# Substitutions in a minibinder directed at TsaE

The target was the tRNA threonylcarbamoyladenosine biosynthesis protein TsaE from Alphaproteobacteria.

Target sequence: MQVIINSLEELDKFAANIAQKLEAGMAVCLRGDLGAGKTTLSRSLIRHITKNHNLEITSPTFNLVHLYNAPRFKIWHFDLYRLKKAEEVYELGIEDAFNELAIIEWPEIIENILPSNKIDILIEIGENENSRKITMIN

Starting binder sequence: NYPENMSPRAERARRAYEHLQRQFEQIQEQARREPTGDNLELAEKAYGVAQRAYGKFMAALEEDARQ

In silico complex, binder last:
């Protein structure tokens, strides 16, 4: 499925639609170049899942993982951009995350261990800086 | 508490530990204020992640000392 997103409001609405479909045991894999909007989408997803729109959410660039409670499961937000070796992800609790909800930015280094019950989202910059093409698989 | 001349690897591990420790402390504070089962469980998971990061940082310091 492909959609064109032309504003932050449209991105937030897209995130809301995905959030209502998420269940424990799923992984949301966010792909795309640096600056494409993975963290912005992650933020929107987490706020909708937790039903807390005041939640402060930043990319877990230095600590690689942030944890949140949600009504139906816990959320494990990973940013693997700085990960040096795939096996390091086990030290961050990836196995626990796969039993709950994992939102993973830059999942490519751990491709071989991602669960089959995943949603892949590719975000690409569109015709202008305010436009994004989102490709969703599964 | 840390050596002044850490390797780049040890410095990265220190920063990761310090960030994860701050996350754990924030989650633990929330669990103290509202000791629900969910909050207590999240604190336990955040502690585990921070503890593993601490172990990785200590191992990096030990490696530096052997150089």
């Amino acid at each position: 499925m492909q959609v064109i997103i032309n504003s932050l409001e449209e991105l937030d609405k897209f995130a809301a639609n995905i959030a209502q479909k998420l269940e424990a045991g799923m992984a949301v894999c966010l792909r795309g170049d640096l600056g494409a909007g993975k963290t912005t989408l992650s933020r929107s997803l987490i706020r909708h899942i937790t039903k807390n729109h005041n939640l402060e959410i930043t990319s877990p660039t230095f600590n690689l993982v942030h944890l949140y409670n949600a009504p139906r499961f816990k959320i494990w937000h990973f940013d693997l951009y700085r990960l040096k070796k795939a096996e390091e992800v086990y030290e961050l609790g990836i196995e626990d995350a796969f039993n709950e909800l994992a939102i993973i930015e830059w999942p490519e280094i751990i491709e071989n261990i991602l669960p089959s019950n995943k949603i892949d989202i590719l975000i690409e910059i569109g015709e202008n800086e305010n436009s994004r093409k989102i490709t969703m698989i599964n | 508490n840390y050596p002044e001349n850490m390797s780049p690897r040890a410095e990265r591990a220190r920063r990761a530990y310090e960030h994860l420790q701050r996350q754990f402390e924030q989650i633990q504070e929330q669990a103290r204020r509202e000791p629900t089962g969910d909050n207590l469980e999240l604190a336990e998971k955040a502690y585990g992640v921070a503890q593993r990061a601490y172990g990785k940082f200590m191992a990096a310091l030990e490696e530096d000392a052997r150089q």

All structures were generated by a model, and the effects on binding were predicted from those structures rather than measured.

## Contacts along the two binder helices

The first variant, H19F, replaced a histidine in the binder's first helix that rested against target F62 and N63. All told, it was predicted to bind far more weakly, and the starting sequence remained the working design. No reliable placement emerged, so any need for histidine's smaller, polar ring here was only an inference.

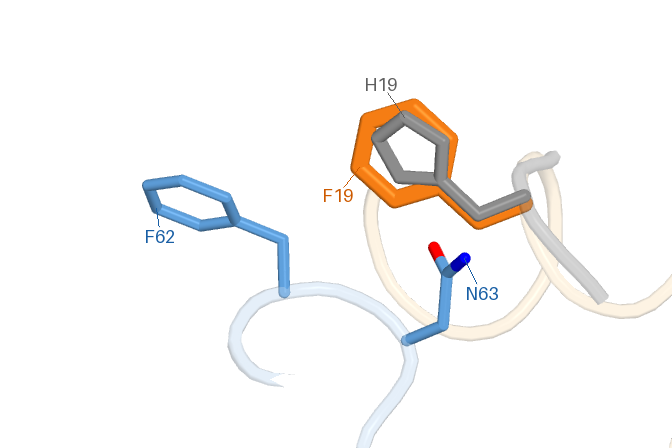
H19F beside target F62 and N63, with the old side chain gray, the new one orange and target residues blue. Each close-up shows one of several predicted models, with close polar atoms joined by dashes; the text goes by what most predictions agree on, which may be fewer bonds.

R52Q altered a second-helix arginine that lay against target E91 and hydrogen-bonded to its backbone. Scoring suggested much poorer binding. The complex could not be modelled with confidence; glutamine may have lacked the reach and positive charge suited to this acidic patch.

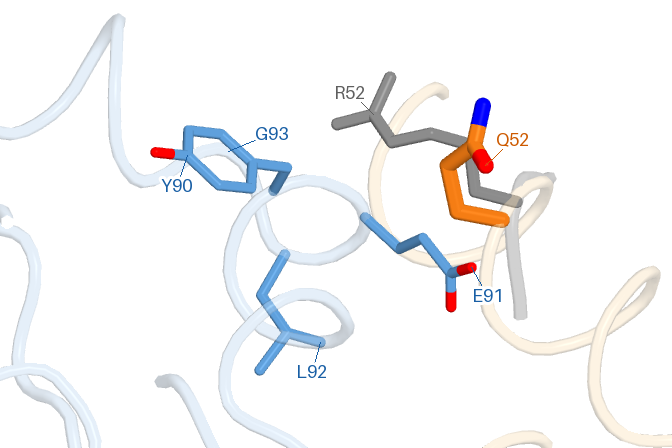
R52Q near target Y90, E91, L92 and G93.

A16T/L42T changed a first-helix alanine that grazed target F62 and a second-helix leucine nestled against target L67, Y68, N69 and K74. Together, the substitutions were predicted to impair binding severely, and no dependable structure resulted. Losing leucine's broad nonpolar surface was a plausible cause, although neither change was tested alone.

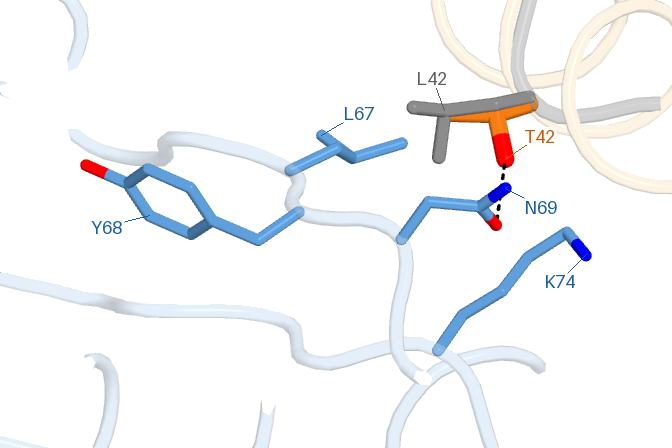
L42T with target L67, Y68, N69 and K74.

L42F/K45E changed the same leucine along with a nearby lysine, which lay against target K74 and W76 and formed a salt bridge with D96. For this pair, the model expected binding to fall. F42 kept leucine's partners except L67, while E45 gave up the lysine's contacts and sat near the like-charged target E100. Repulsion may have contributed, but the two effects could not be separated.

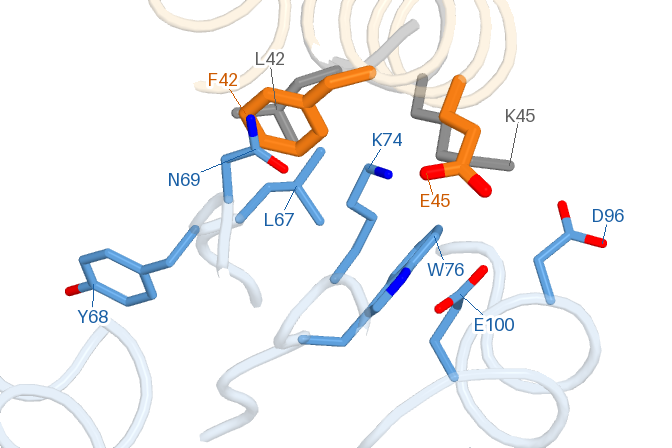
L42F/K45E among target L67, Y68, N69, K74, W76, D96 and E100.

Q23N shortened a first-helix glutamine that touched target H66 and hydrogen-bonded to the backbone of L67. In this binder, it sharply reduced predicted binding, leaving the docking uncertain. Asparagine retains the amide but is one carbon shorter, so it may have failed to reach the target strand.

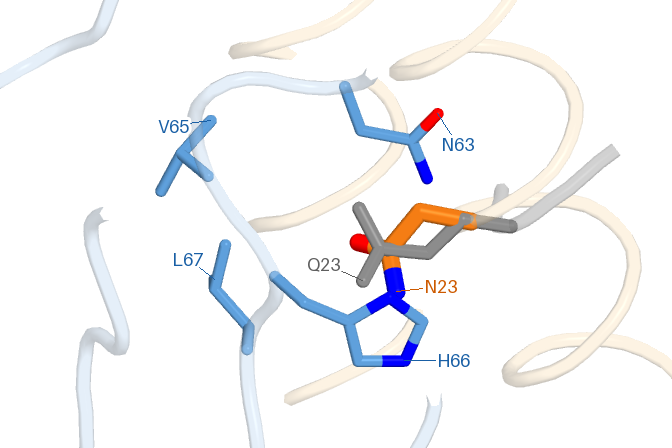
Q23N near target N63, V65, H66 and L67.

## The target surface from F62 to K74

N39H replaced a second-helix asparagine that was hydrogen-bonded to target N69. Overall, the variant was predicted to bind more weakly. Histidine only brushed N69, and a new hydrogen bond from the backbone of binder D38 to that residue apparently did not compensate.

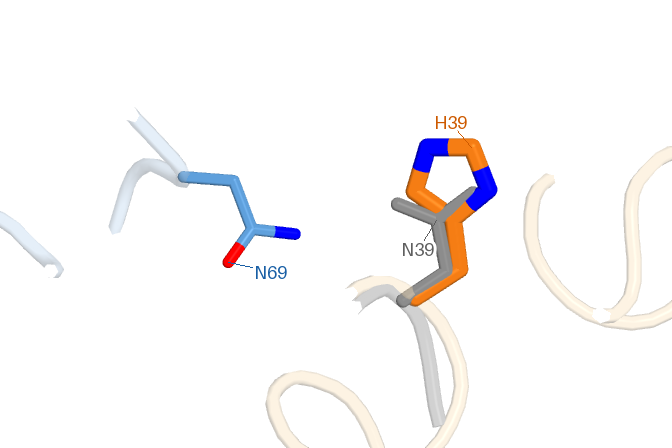
N39H beside target N69.

L20A trimmed a first-helix leucine that leaned on target N63. Scoring pointed to poorer binding. Alanine scarcely reached N63, and although binder R15 gained contact with target F62, the lost packing surface probably mattered more.

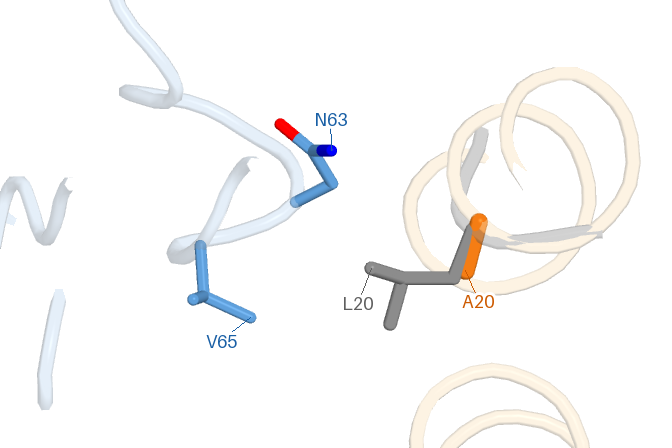
L20A near target N63 and V65.

H19Y returned to the histidine lying against target F62 and N63. When introduced into this binder, it was predicted to impair binding greatly. As with phenylalanine, no trustworthy complex emerged, suggesting that this arrangement accommodated a larger aromatic ring poorly, with or without a hydroxyl.

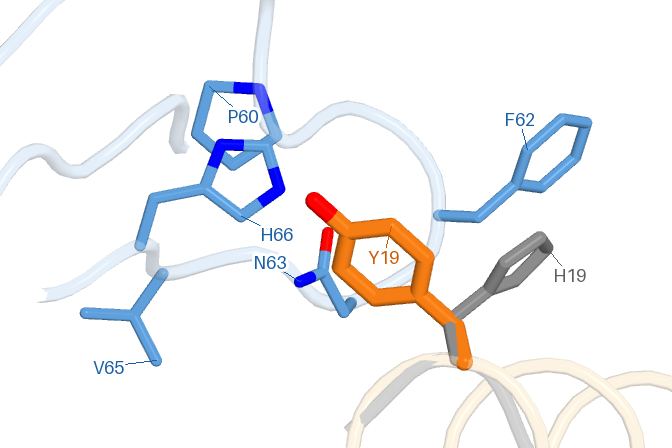
H19Y laid onto the earlier design's pose, with target P60, F62, N63, V65 and H66.

E41M removed a second-helix glutamate that lay along target K74 and formed a salt bridge with it, while sitting close to the acidic E100. The model expected binding to fall steeply and could not settle on a placement. The attraction to K74 may have been worth more than relief from any repulsion by E100.

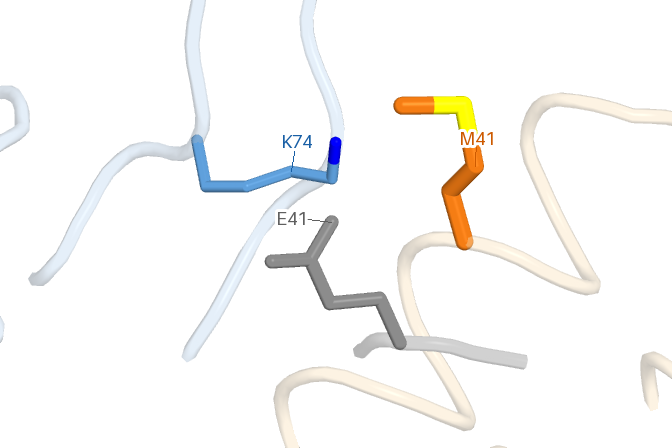
E41M beside target K74.

A46L enlarged a second-helix alanine that made marginal contact with target L67. In this binder, it reduced predicted binding. Leucine did settle against L67, and binder K56 came to rest against target E88, so the contacts did not explain the decline.

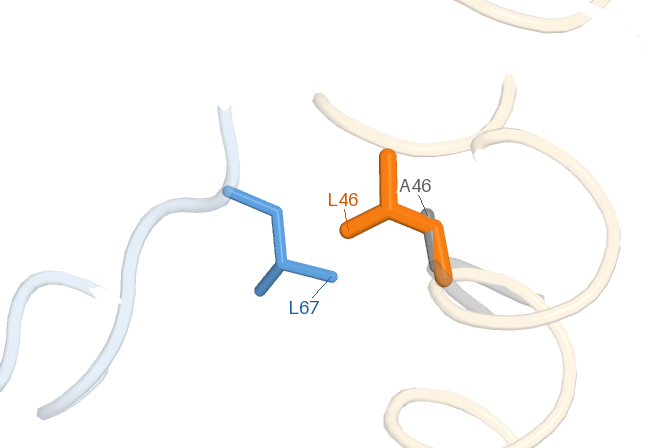
A46L beside target L67.

## The W76 region and its flanking residues

K45Y/K56Q replaced two second-helix lysines. K45 touched target K74 and W76 and paired with D96, while K56 formed salt bridges with target E88 and E91. On balance, the variant was predicted to bind more strongly, and it became the working design. Y45 lay against target L67, K74 and W76 and hydrogen-bonded to W76, whereas Q56 only skimmed Y90 and E91.

The binder also shifted on the target. Its first helix gained contacts with target E88 and E91, and the hydrogen bonds from binder D38 to K74 and from binder N39 to N69 disappeared. Tyrosine's ring and hydroxyl seemed well matched to the surface around W76, but neither substitution could be credited alone.

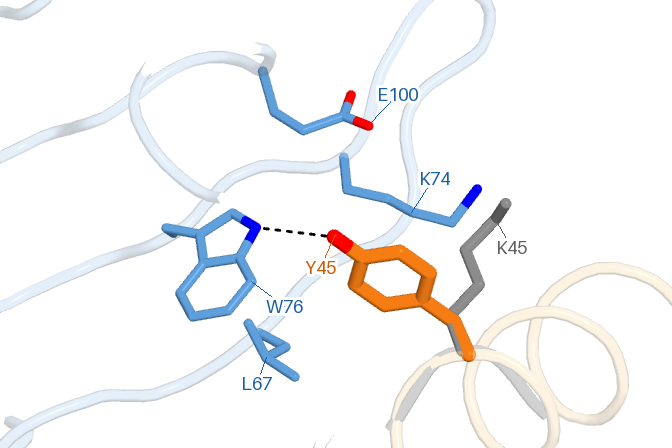
K45Y with target L67, K74, W76 and E100, the old binder laid onto the new pose.

Q23M, made on this new background, replaced the glutamine that now touched target H66 and L67 and still hydrogen-bonded to the L67 backbone. Scoring suggested better binding, and the substitution was carried forward. Methionine lay against target L67 and W76, binder R15 switched its salt bridge from E88 to E91, and binder L20 met target G93. Unlike asparagine earlier, methionine preserved reach, and its nonpolar contacts probably outweighed the lost hydrogen bond.

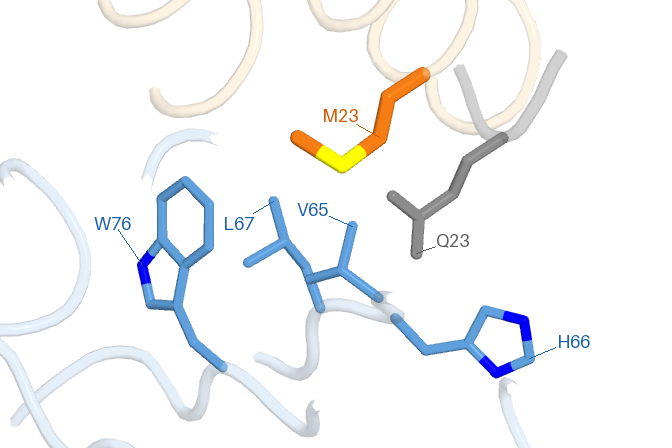
Q23M among target V65, H66, L67 and W76.

E41W replaced the glutamate that, in the shifted complex, rested on target N69 and hydrogen-bonded to it. When introduced, it was predicted to weaken binding drastically and was not kept. Tryptophan made only glancing contact with N69 and K74. As with methionine, a hydrophobic side chain seemed a poor substitute for a polar partner at this edge.

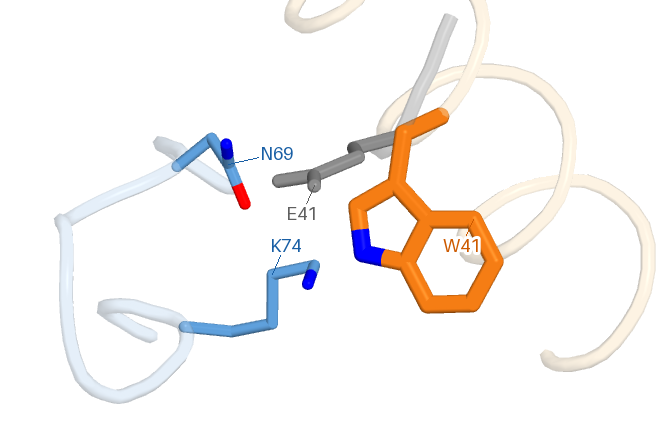
E41W near target N69 and K74.

H19F was then tested on the working design, in which the histidine lay against target L92. Here the model expected binding to rise, and the substitution was retained. Phenylalanine contacted both V65 and L92, and binder M23 also reached V65. The substitution that had fared so badly beside F62 and N63 now faced aliphatic side chains, which probably explained the reversal.

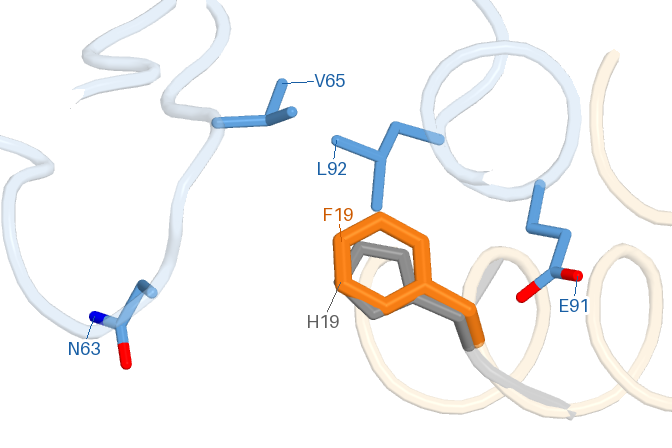
H19F among target N63, V65, E91 and L92.

F19P/E41A removed that phenylalanine from target V65 and L92, along with the glutamate bonded to N69. In this binder, the pair greatly reduced predicted binding. Neither new residue held a consistent contact, the binder moved, and its R15 and L20 lost touch with target E91 and G93. Proline may also have distorted the first helix, though its effect was not isolated from that of alanine.

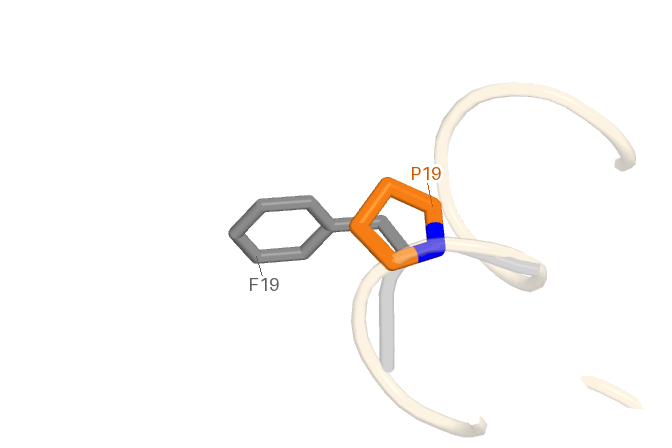
F19P with the old binder laid onto the new pose and no target residue close enough to be drawn.

A16V/Y45N changed an alanine now set against target E91 and the tyrosine that spanned target L67, K74, W76 and E100 and hydrogen-bonded to W76. All told, the variant was predicted to bind far more weakly, and its position on the target was unresolved. Asparagine probably could not cover the same surface, and valine may have crowded E91, but the share of each was unknown.

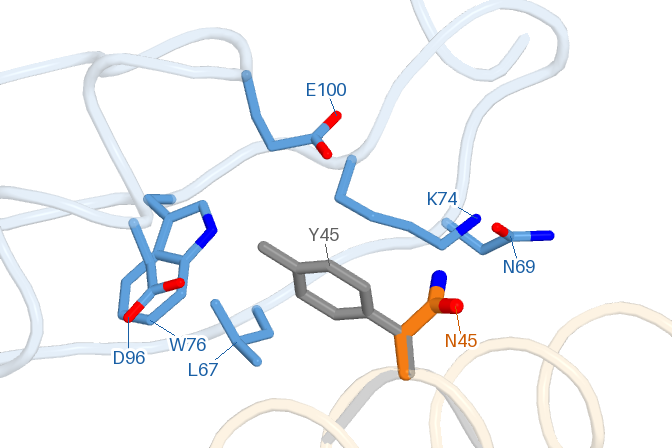
Y45N laid onto the earlier design's pose, with target L67, N69, K74, W76, D96 and E100.

## The interface as a whole

The best design carried H19F/Q23M/K45Y/K56Q. It was predicted to bind far better than the starting sequence, and its interface was modelled with confidence.

Final binder sequence: NYPENMSPRAERARRAYEFLQRMFEQIQEQARREPTGDNLELAEYAYGVAQRAYGQFMAALEEDARQ

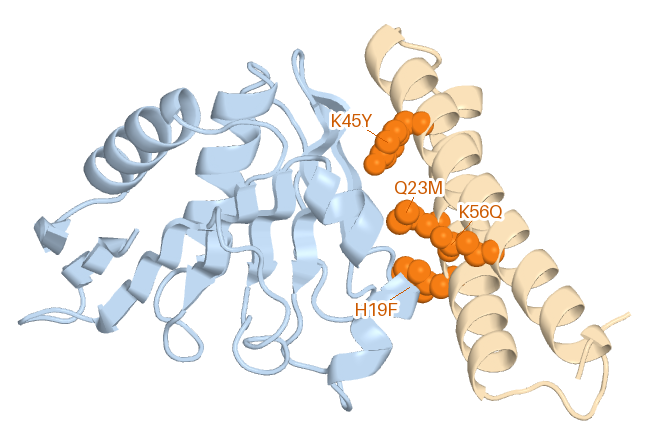
The final complex, with the target pale blue, the binder pale orange and side chains that differ from the start as orange spheres.

The predictions favored nonpolar coverage of target V65, L67, W76 and L92. On the binder's first helix, this meant phenylalanine at 19, a long hydrophobic side chain at 23 and leucine at 20, with I27 also meeting L67. On the second, it meant L42, V49 and a tyrosine at 45 able both to cover W76 and to hydrogen-bond to it. Phenylalanine at 19 was favored only once the binder had shifted to bring that position beside L92.

Around this core, the favored design placed polar partners: binder D38 and E41 hydrogen-bonded to target N69, while binder R15 and R52 formed salt bridges with target E91 and D96, respectively. The predictions argued against hydrophobic replacements at 41 and, in the starting arrangement, against shorter side chains at 20, 23 and 52, histidine at 39 and leucine at 46. Proline at 19, threonine or valine at 16, threonine or phenylalanine at 42, and glutamate or asparagine at 45 also appeared best avoided, although each was tested only alongside another substitution.